# Nanobody design against the UPF0201 protein E6H16_10475

This site mixes oily side chains with acidic ones across helices, strands and loops. A binder has to cover exposed isoleucines and a phenylalanine without cutting the neighbouring carboxylates off from water or other hydrogen-bond partners. The target was the UPF0201 protein E6H16_10475 from a Candidatus Bathyarchaeota archaeon, and the binder was a nanobody (VHH). Every structure and binding effect described here was computed, not measured.

Target sequence: MTDSGSDNILVEAVVEVRPSEDIEKVKTALSKVITGPIDIVETGQNRFNLRMRSNQRSSLDKLKMIIQRDRIRTAARAVLNRHIEGETLEVYLNKQVAYAGHVSFSQPEGESPLGPIRLVIRSSNLNNVVNWLTSGS

Starting nanobody: QVQLVESGGGLVQAGGSLRLSCAASGIIFSNYLLAWYRQDPGKQRALVARILTVDSIYYDDSVKGRFTISRDNAKNTVHLQMNSLKPEDTAVYYCNAIELKTVETYWGQGTQVTVSS

Numbering runs sequentially along each chain rather than by an antibody scheme. Each mutant was built on, and compared with, the best design at that point, called the parent.

## 1. L33I and I98L

Pairing L33I in CDR1 with I98L in CDR3 was predicted to be harmful. Binder residue 33 added target I23 to its contact with F48, while residue 98 kept target I23 but lost I40. Elsewhere, hydrogen bonds formed to target D22 and P19, but binder R50 and L52 left target F48, and binder L100 lost its backbone bond to target I40. Those losses may have outweighed the gains, and the starting design remained the parent.

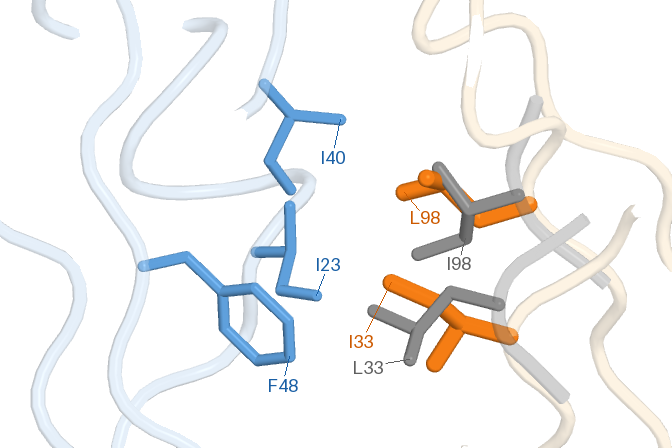
L33I and I98L are shown with old side chains in gray, new ones in orange, and target I23, I40 and F48 in blue. The close-ups each come from a single predicted structure, whose polar contacts are dashed; some don't hold up in repeat predictions, and the text doesn't count them.

## 2. L52S and T105S

With L52S in CDR2 and T105S in CDR3, predicted binding improved. Binder residue 52 traded a nonpolar contact with target F48 for a hydrogen bond to E42. Binder S105 lay against target E24 as the threonine had, but also hydrogen-bonded to it. Binder Y37 and R50 gained bonds to target D22 and the P19 backbone, respectively. Better polar matching may explain the gain, though neither replacement could be credited alone. Both were carried forward.

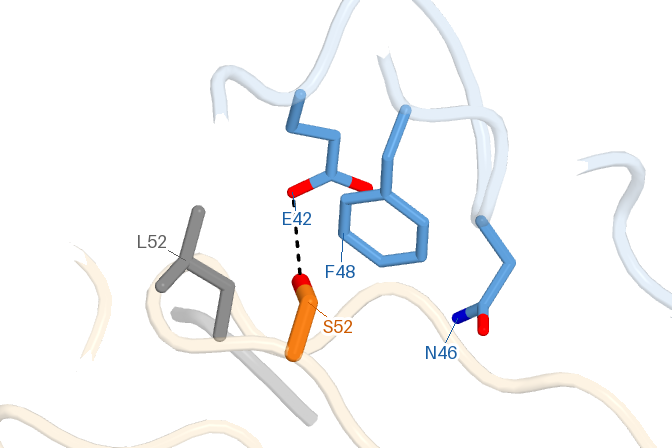
L52S is shown beside target E42, N46 and F48.

## 3. I57Y and I98N

I57Y in CDR2 together with I98N was expected to reduce affinity greatly. In the parent, I57 only grazed target N46, whereas I98 rested against target I23. The mutant could not be placed reliably, so its contacts were unknown. A polar amide may suit that isoleucine poorly, but the larger tyrosine could also have been responsible. Neither was kept.

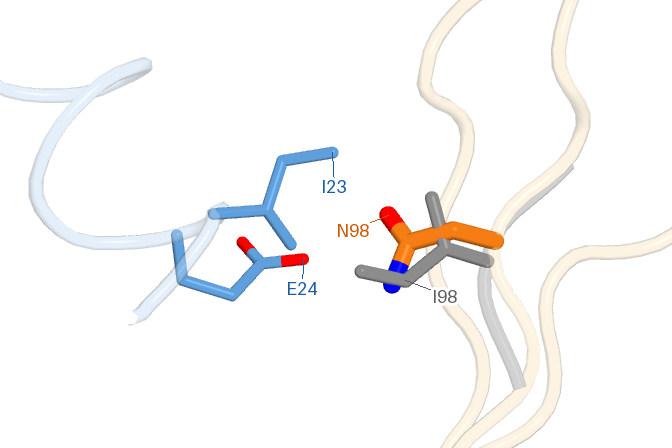
I98N is shown with target I23 and E24.

## 4. L33D and K101M

Combining L33D with K101M in CDR3 sharply reduced predicted binding, and the parent stood. Binder L33 had lain against target F48, while K101 had only skimmed target I38 and D39. No dependable model of the new complex emerged. Placing a carboxylate beside an aromatic ring on an already acidic surface was a plausible cause, although it was not tested separately.

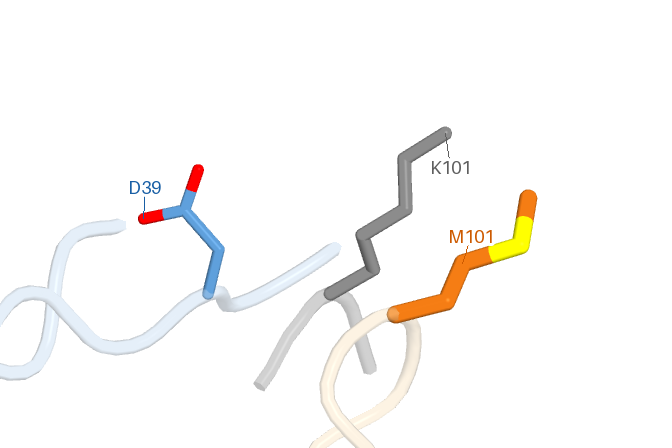
K101M is shown near target D39, with the mutant laid onto the parent's pose.

## 5. L33M

The single replacement L33M was predicted to be harmful and was dropped. Methionine reached target I23 and I40 as well as F48, which the leucine had already touched. However, binder Y37 lost its hold on target D22, and binder R50 no longer met target I23. The longer, more flexible side chain may have extended its reach at its neighbours' expense.

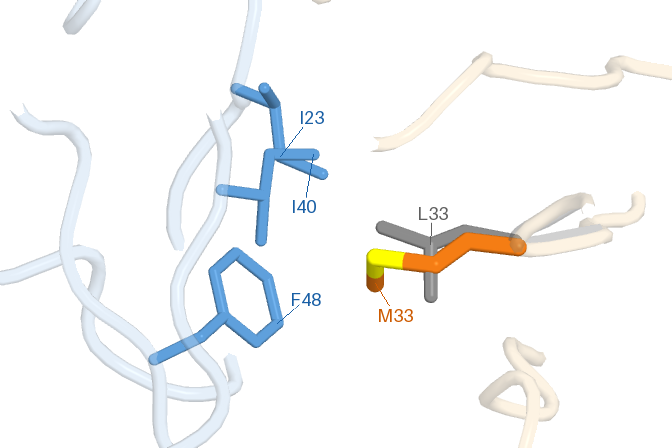
L33M is shown among target I23, I40 and F48.

## 6. L33F and S105R

The mutant carrying L33F and S105R had much lower predicted binding. Binder F33 touched target I40 and E42 in addition to F48, and R105 replaced the serine's hydrogen bond with salt bridges to target D22 and E24. Meanwhile, the binder framework lost its bonds from Y37 to target D22 and from Q44 to target K25. The extra bulk may have disturbed the fit despite the attractive charge pairing. The parent was retained.

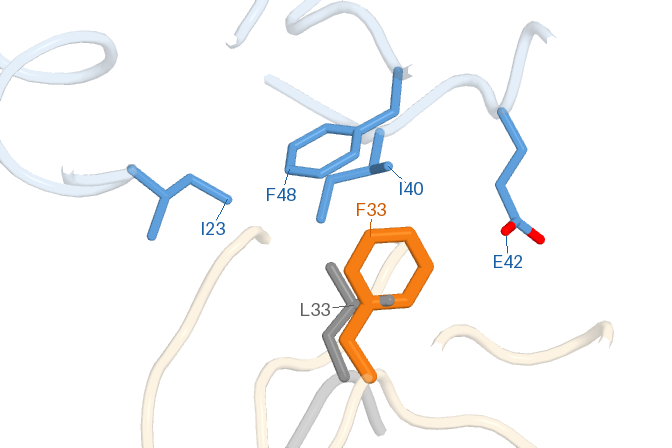
L33F is shown with target I23, I40, E42 and F48.

## 7. L33I and V103A

L33I, this time with V103A in CDR3, was expected to enhance affinity. Binder I33 spread from target F48 onto I23 and I40. Binder A103 gave up the valine's side-chain contacts with target K27, D39 and L50, but kept its backbone bond to K27 and formed a main-chain hydrogen bond with I38. A smaller side chain may have let the loop settle against the target strand, offsetting bonds lost from binder S56 to target E42 and N46. The two contributions were not separated, and both replacements entered the parent.

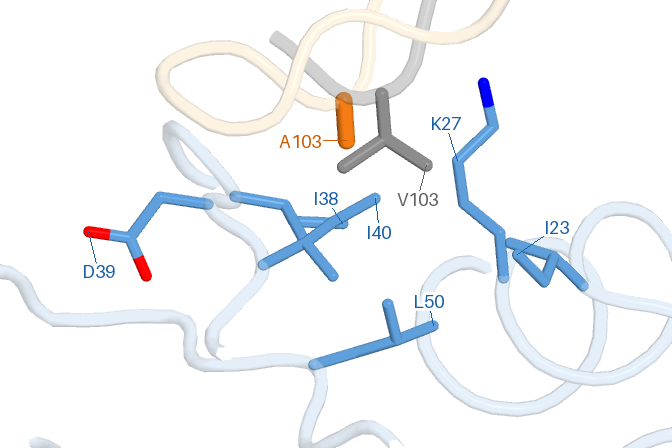
V103A is shown with target I23, K27, I38, D39, I40 and L50.

## 8. S52A

S52A left predicted binding essentially unchanged. Alanine still touched target F48 but could not make the serine's hydrogen bond to E42. Binder T53 bonded to that glutamate instead, and binder N96 gained a bond to target E24. The serine hydroxyl thus appeared dispensable, perhaps because a neighbour could stand in. The parent kept S52.

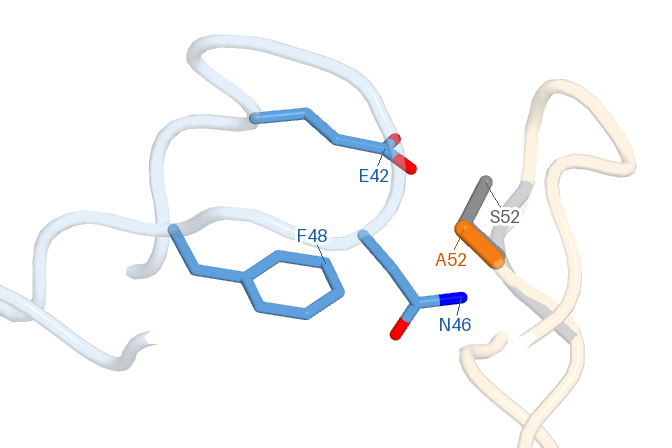
S52A is shown beside target E42, N46 and F48.

## 9. R50Y and S105D

R50Y in CDR2 and S105D were together predicted to be very harmful, and were discarded. Binder R50 had bonded to target N46 and the backbone of P19 and E21 while lying against I23 and F48. Binder S105 had bonded to target E24. The mutant's placement was too uncertain to interpret. Tyrosine probably could not reproduce the arginine's network, and aspartate may have been repelled by target E24.

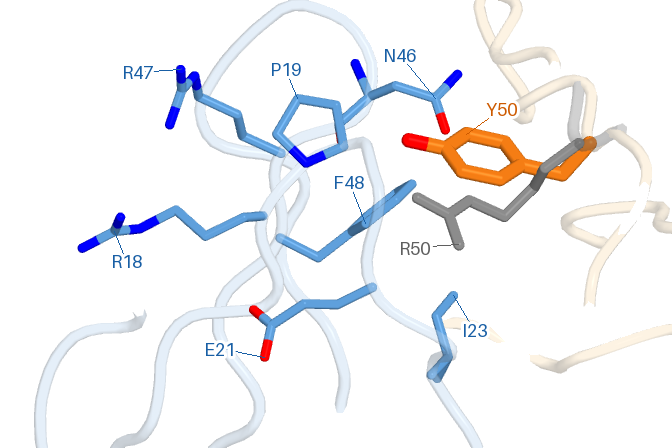
R50Y is laid onto the parent's pose, with target R18, P19, E21, I23, N46, R47 and F48.

## 10. E99D and T102Y

The CDR3 replacements E99D and T102Y were predicted to be harmless but brought no clear gain. Before and after, binder residue 99 only brushed target I40, and residue 102 only brushed target I38. Binder A103 picked up a contact with target K27. Both replaced side chains seemed peripheral to the interface, and the parent stayed as it was.

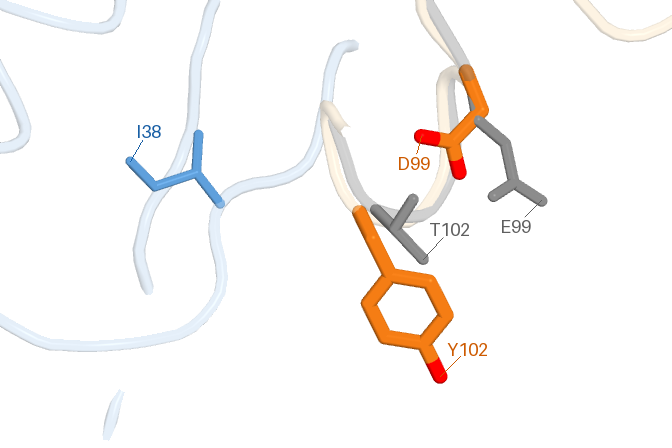
T102Y and E99D are shown with target I38.

## 11. L100I

L100I in CDR3 was predicted to be helpful and was adopted. The main-chain hydrogen bond with target I40 survived, although the leucine's side-chain contact with it disappeared. Binder S56 regained its bonds to target E42 and N46, and binder N96 bonded to target E24, while binder I33 and R50 drew away from target I23. The local contacts did not explain the gain, which may have come from a small shift across the interface.

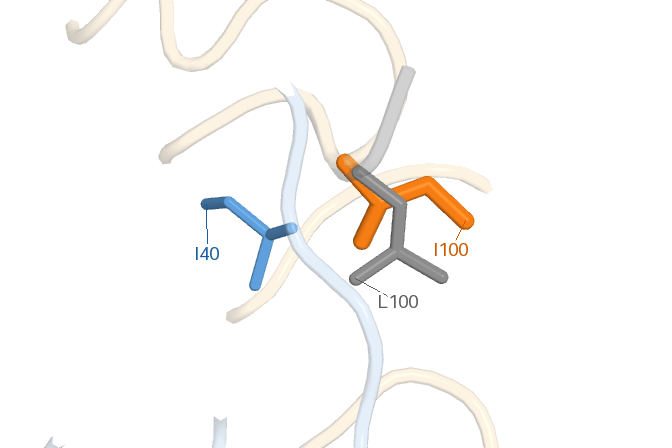
L100I is shown next to target I40.

## 12. I98H

Predicted binding was reduced by I98H, so the isoleucine stayed. Histidine preserved the contacts with target I23 and E24 and added a hydrogen bond to E24. However, the bonds from binder N96 to target E24 and from binder S105 to target K27 were lost. The polar ring may have displaced existing partners while matching target I23 less well than an aliphatic side chain.

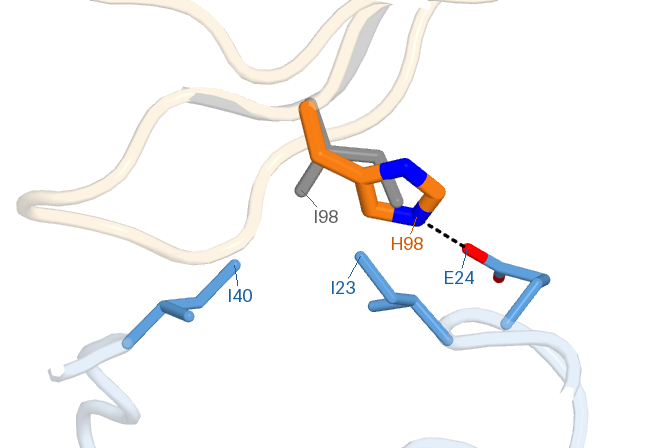
I98H is shown with target I23, E24 and I40.

## 13. I33W and Y58T

A large drop in affinity was expected from I33W combined with Y58T in CDR2. Binder W33 kept target F48 but exchanged I40 for E42 and N46. Binder T58 hydrogen-bonded to target N46 but lacked the tyrosine's reach to P19 and S20. Binder R50 also lost its bonds to target N46 and the E21 backbone. Crowding by the indole, an uncovered target loop, or both could have been the cause. The mutant was set aside.

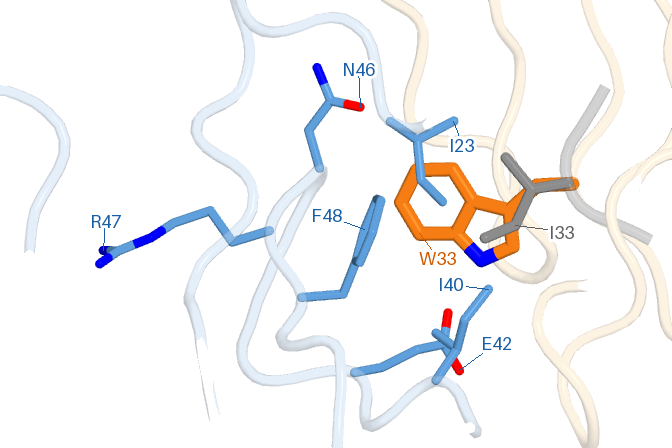
I33W is shown among target I23, I40, E42, N46, R47 and F48.

## 14. R50E and N96H

R50E with N96H in CDR3 was predicted to be strongly harmful, and neither was retained. No trustworthy bound arrangement was found. In the parent, R50 had bonded to the target backbone at P19 and E21, and N96 to target E24. Glutamate cannot donate hydrogen bonds to backbone carbonyls and would bring negative charge toward an acidic loop. That was a likely liability, though the histidine may have contributed.

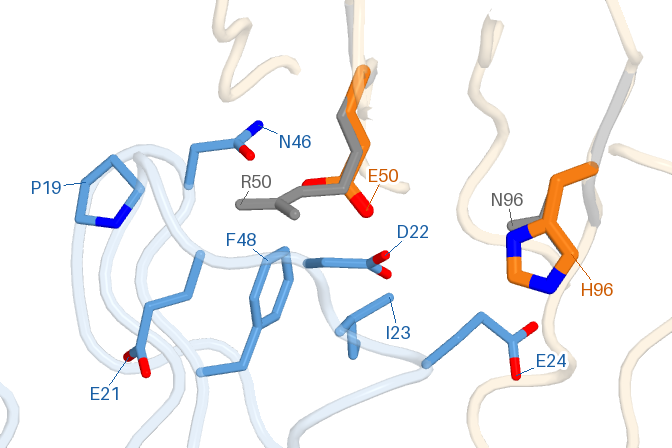
R50E and N96H are laid onto the parent's pose, with target P19, E21, D22, I23, E24, N46 and F48.

## 15. S52L and S56T

The CDR2 pair S52L and S56T reduced predicted binding substantially. Binder L52 touched target F48 but offered no bond to E42. Binder T56 merely leaned on target N46, where the serine had hydrogen-bonded to both E42 and N46. Binder R50 and Y58 lost their contacts with target N46 too. Despite new backbone bonds from binder D55 and I57, the larger side chains appeared to unsettle this polar cluster, and both serines remained.

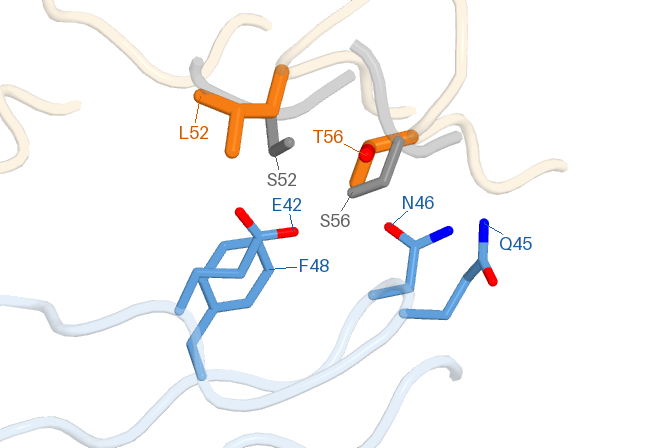
S56T and S52L are shown with target E42, Q45, N46 and F48.

## 16. I98L

On its own, I98L was expected to leave affinity about the same. Leucine kept target I23 and exchanged E24 for I40, while binder S56 lost bonds to target E42 and N46. Either aliphatic isomer seemed acceptable here, although the different parent meant that this did not settle the cause of the first mutant's decline. The replacement was not carried forward.

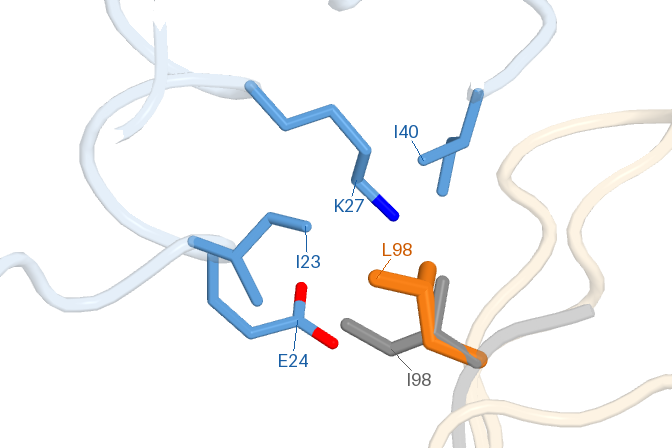
I98L is shown with target I23, E24, K27 and I40.

## The resulting design

The best design was mutant 11, carrying L33I, L52S, L100I, V103A and T105S. Its predicted binding was greatly improved over the start, and its interface was modelled with confidence.

Final nanobody: QVQLVESGGGLVQAGGSLRLSCAASGIIFSNYILAWYRQDPGKQRALVARISTVDSIYYDDSVKGRFTISRDNAKNTVHLQMNSLKPEDTAVYYCNAIEIKTAESYWGQGTQVTVSS

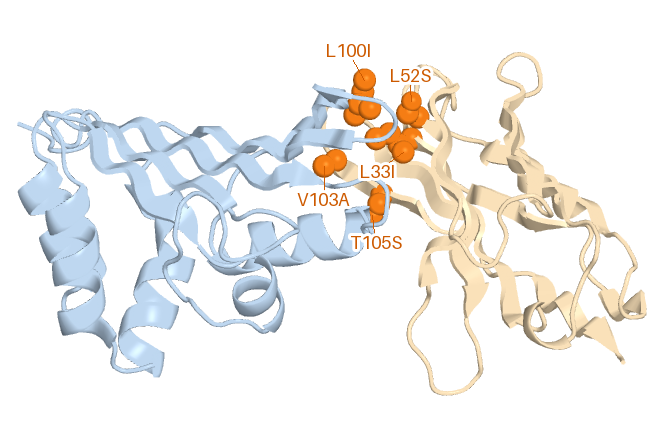
The whole final complex is shown with the target in pale blue, the binder in pale orange, and side chains that differ from the start as orange spheres.

## What this target wants from a binder

The predictions favored medium-sized aliphatic side chains over the patch formed by target I23, I40 and F48. Isoleucine or leucine served at binder positions 33 and 98, whereas methionine at 33 and histidine at 98 reduced predicted binding despite making new contacts. Along the target strand, the favored CDR3 made main-chain bonds from I100 to target I40 and from the small A103 to target I38. Binder positions 99 and 102 tolerated the changes tried.

Around that patch, the models favored hydrogen-bond donors. Binder R50 held target N46 and the P19 and E21 backbone, while Y58 covered target P19 and S20. Binder S56 engaged target E42 and N46, with a small serine or alanine at binder position 52. Binder N96 and S105 met target E24, and framework Y37 and Q44 bonded to target D22 and K25.

The predictions disfavored mutants that replaced binder R50, S56 or Y58, or that put aromatic or acidic residues at 33, asparagine at 98, or either charge at 105. These warnings came from paired replacements, so individual blame remained uncertain. Overall, the predictions favored modest side chains that covered the oily patch and left the surrounding hydrogen-bond network largely intact.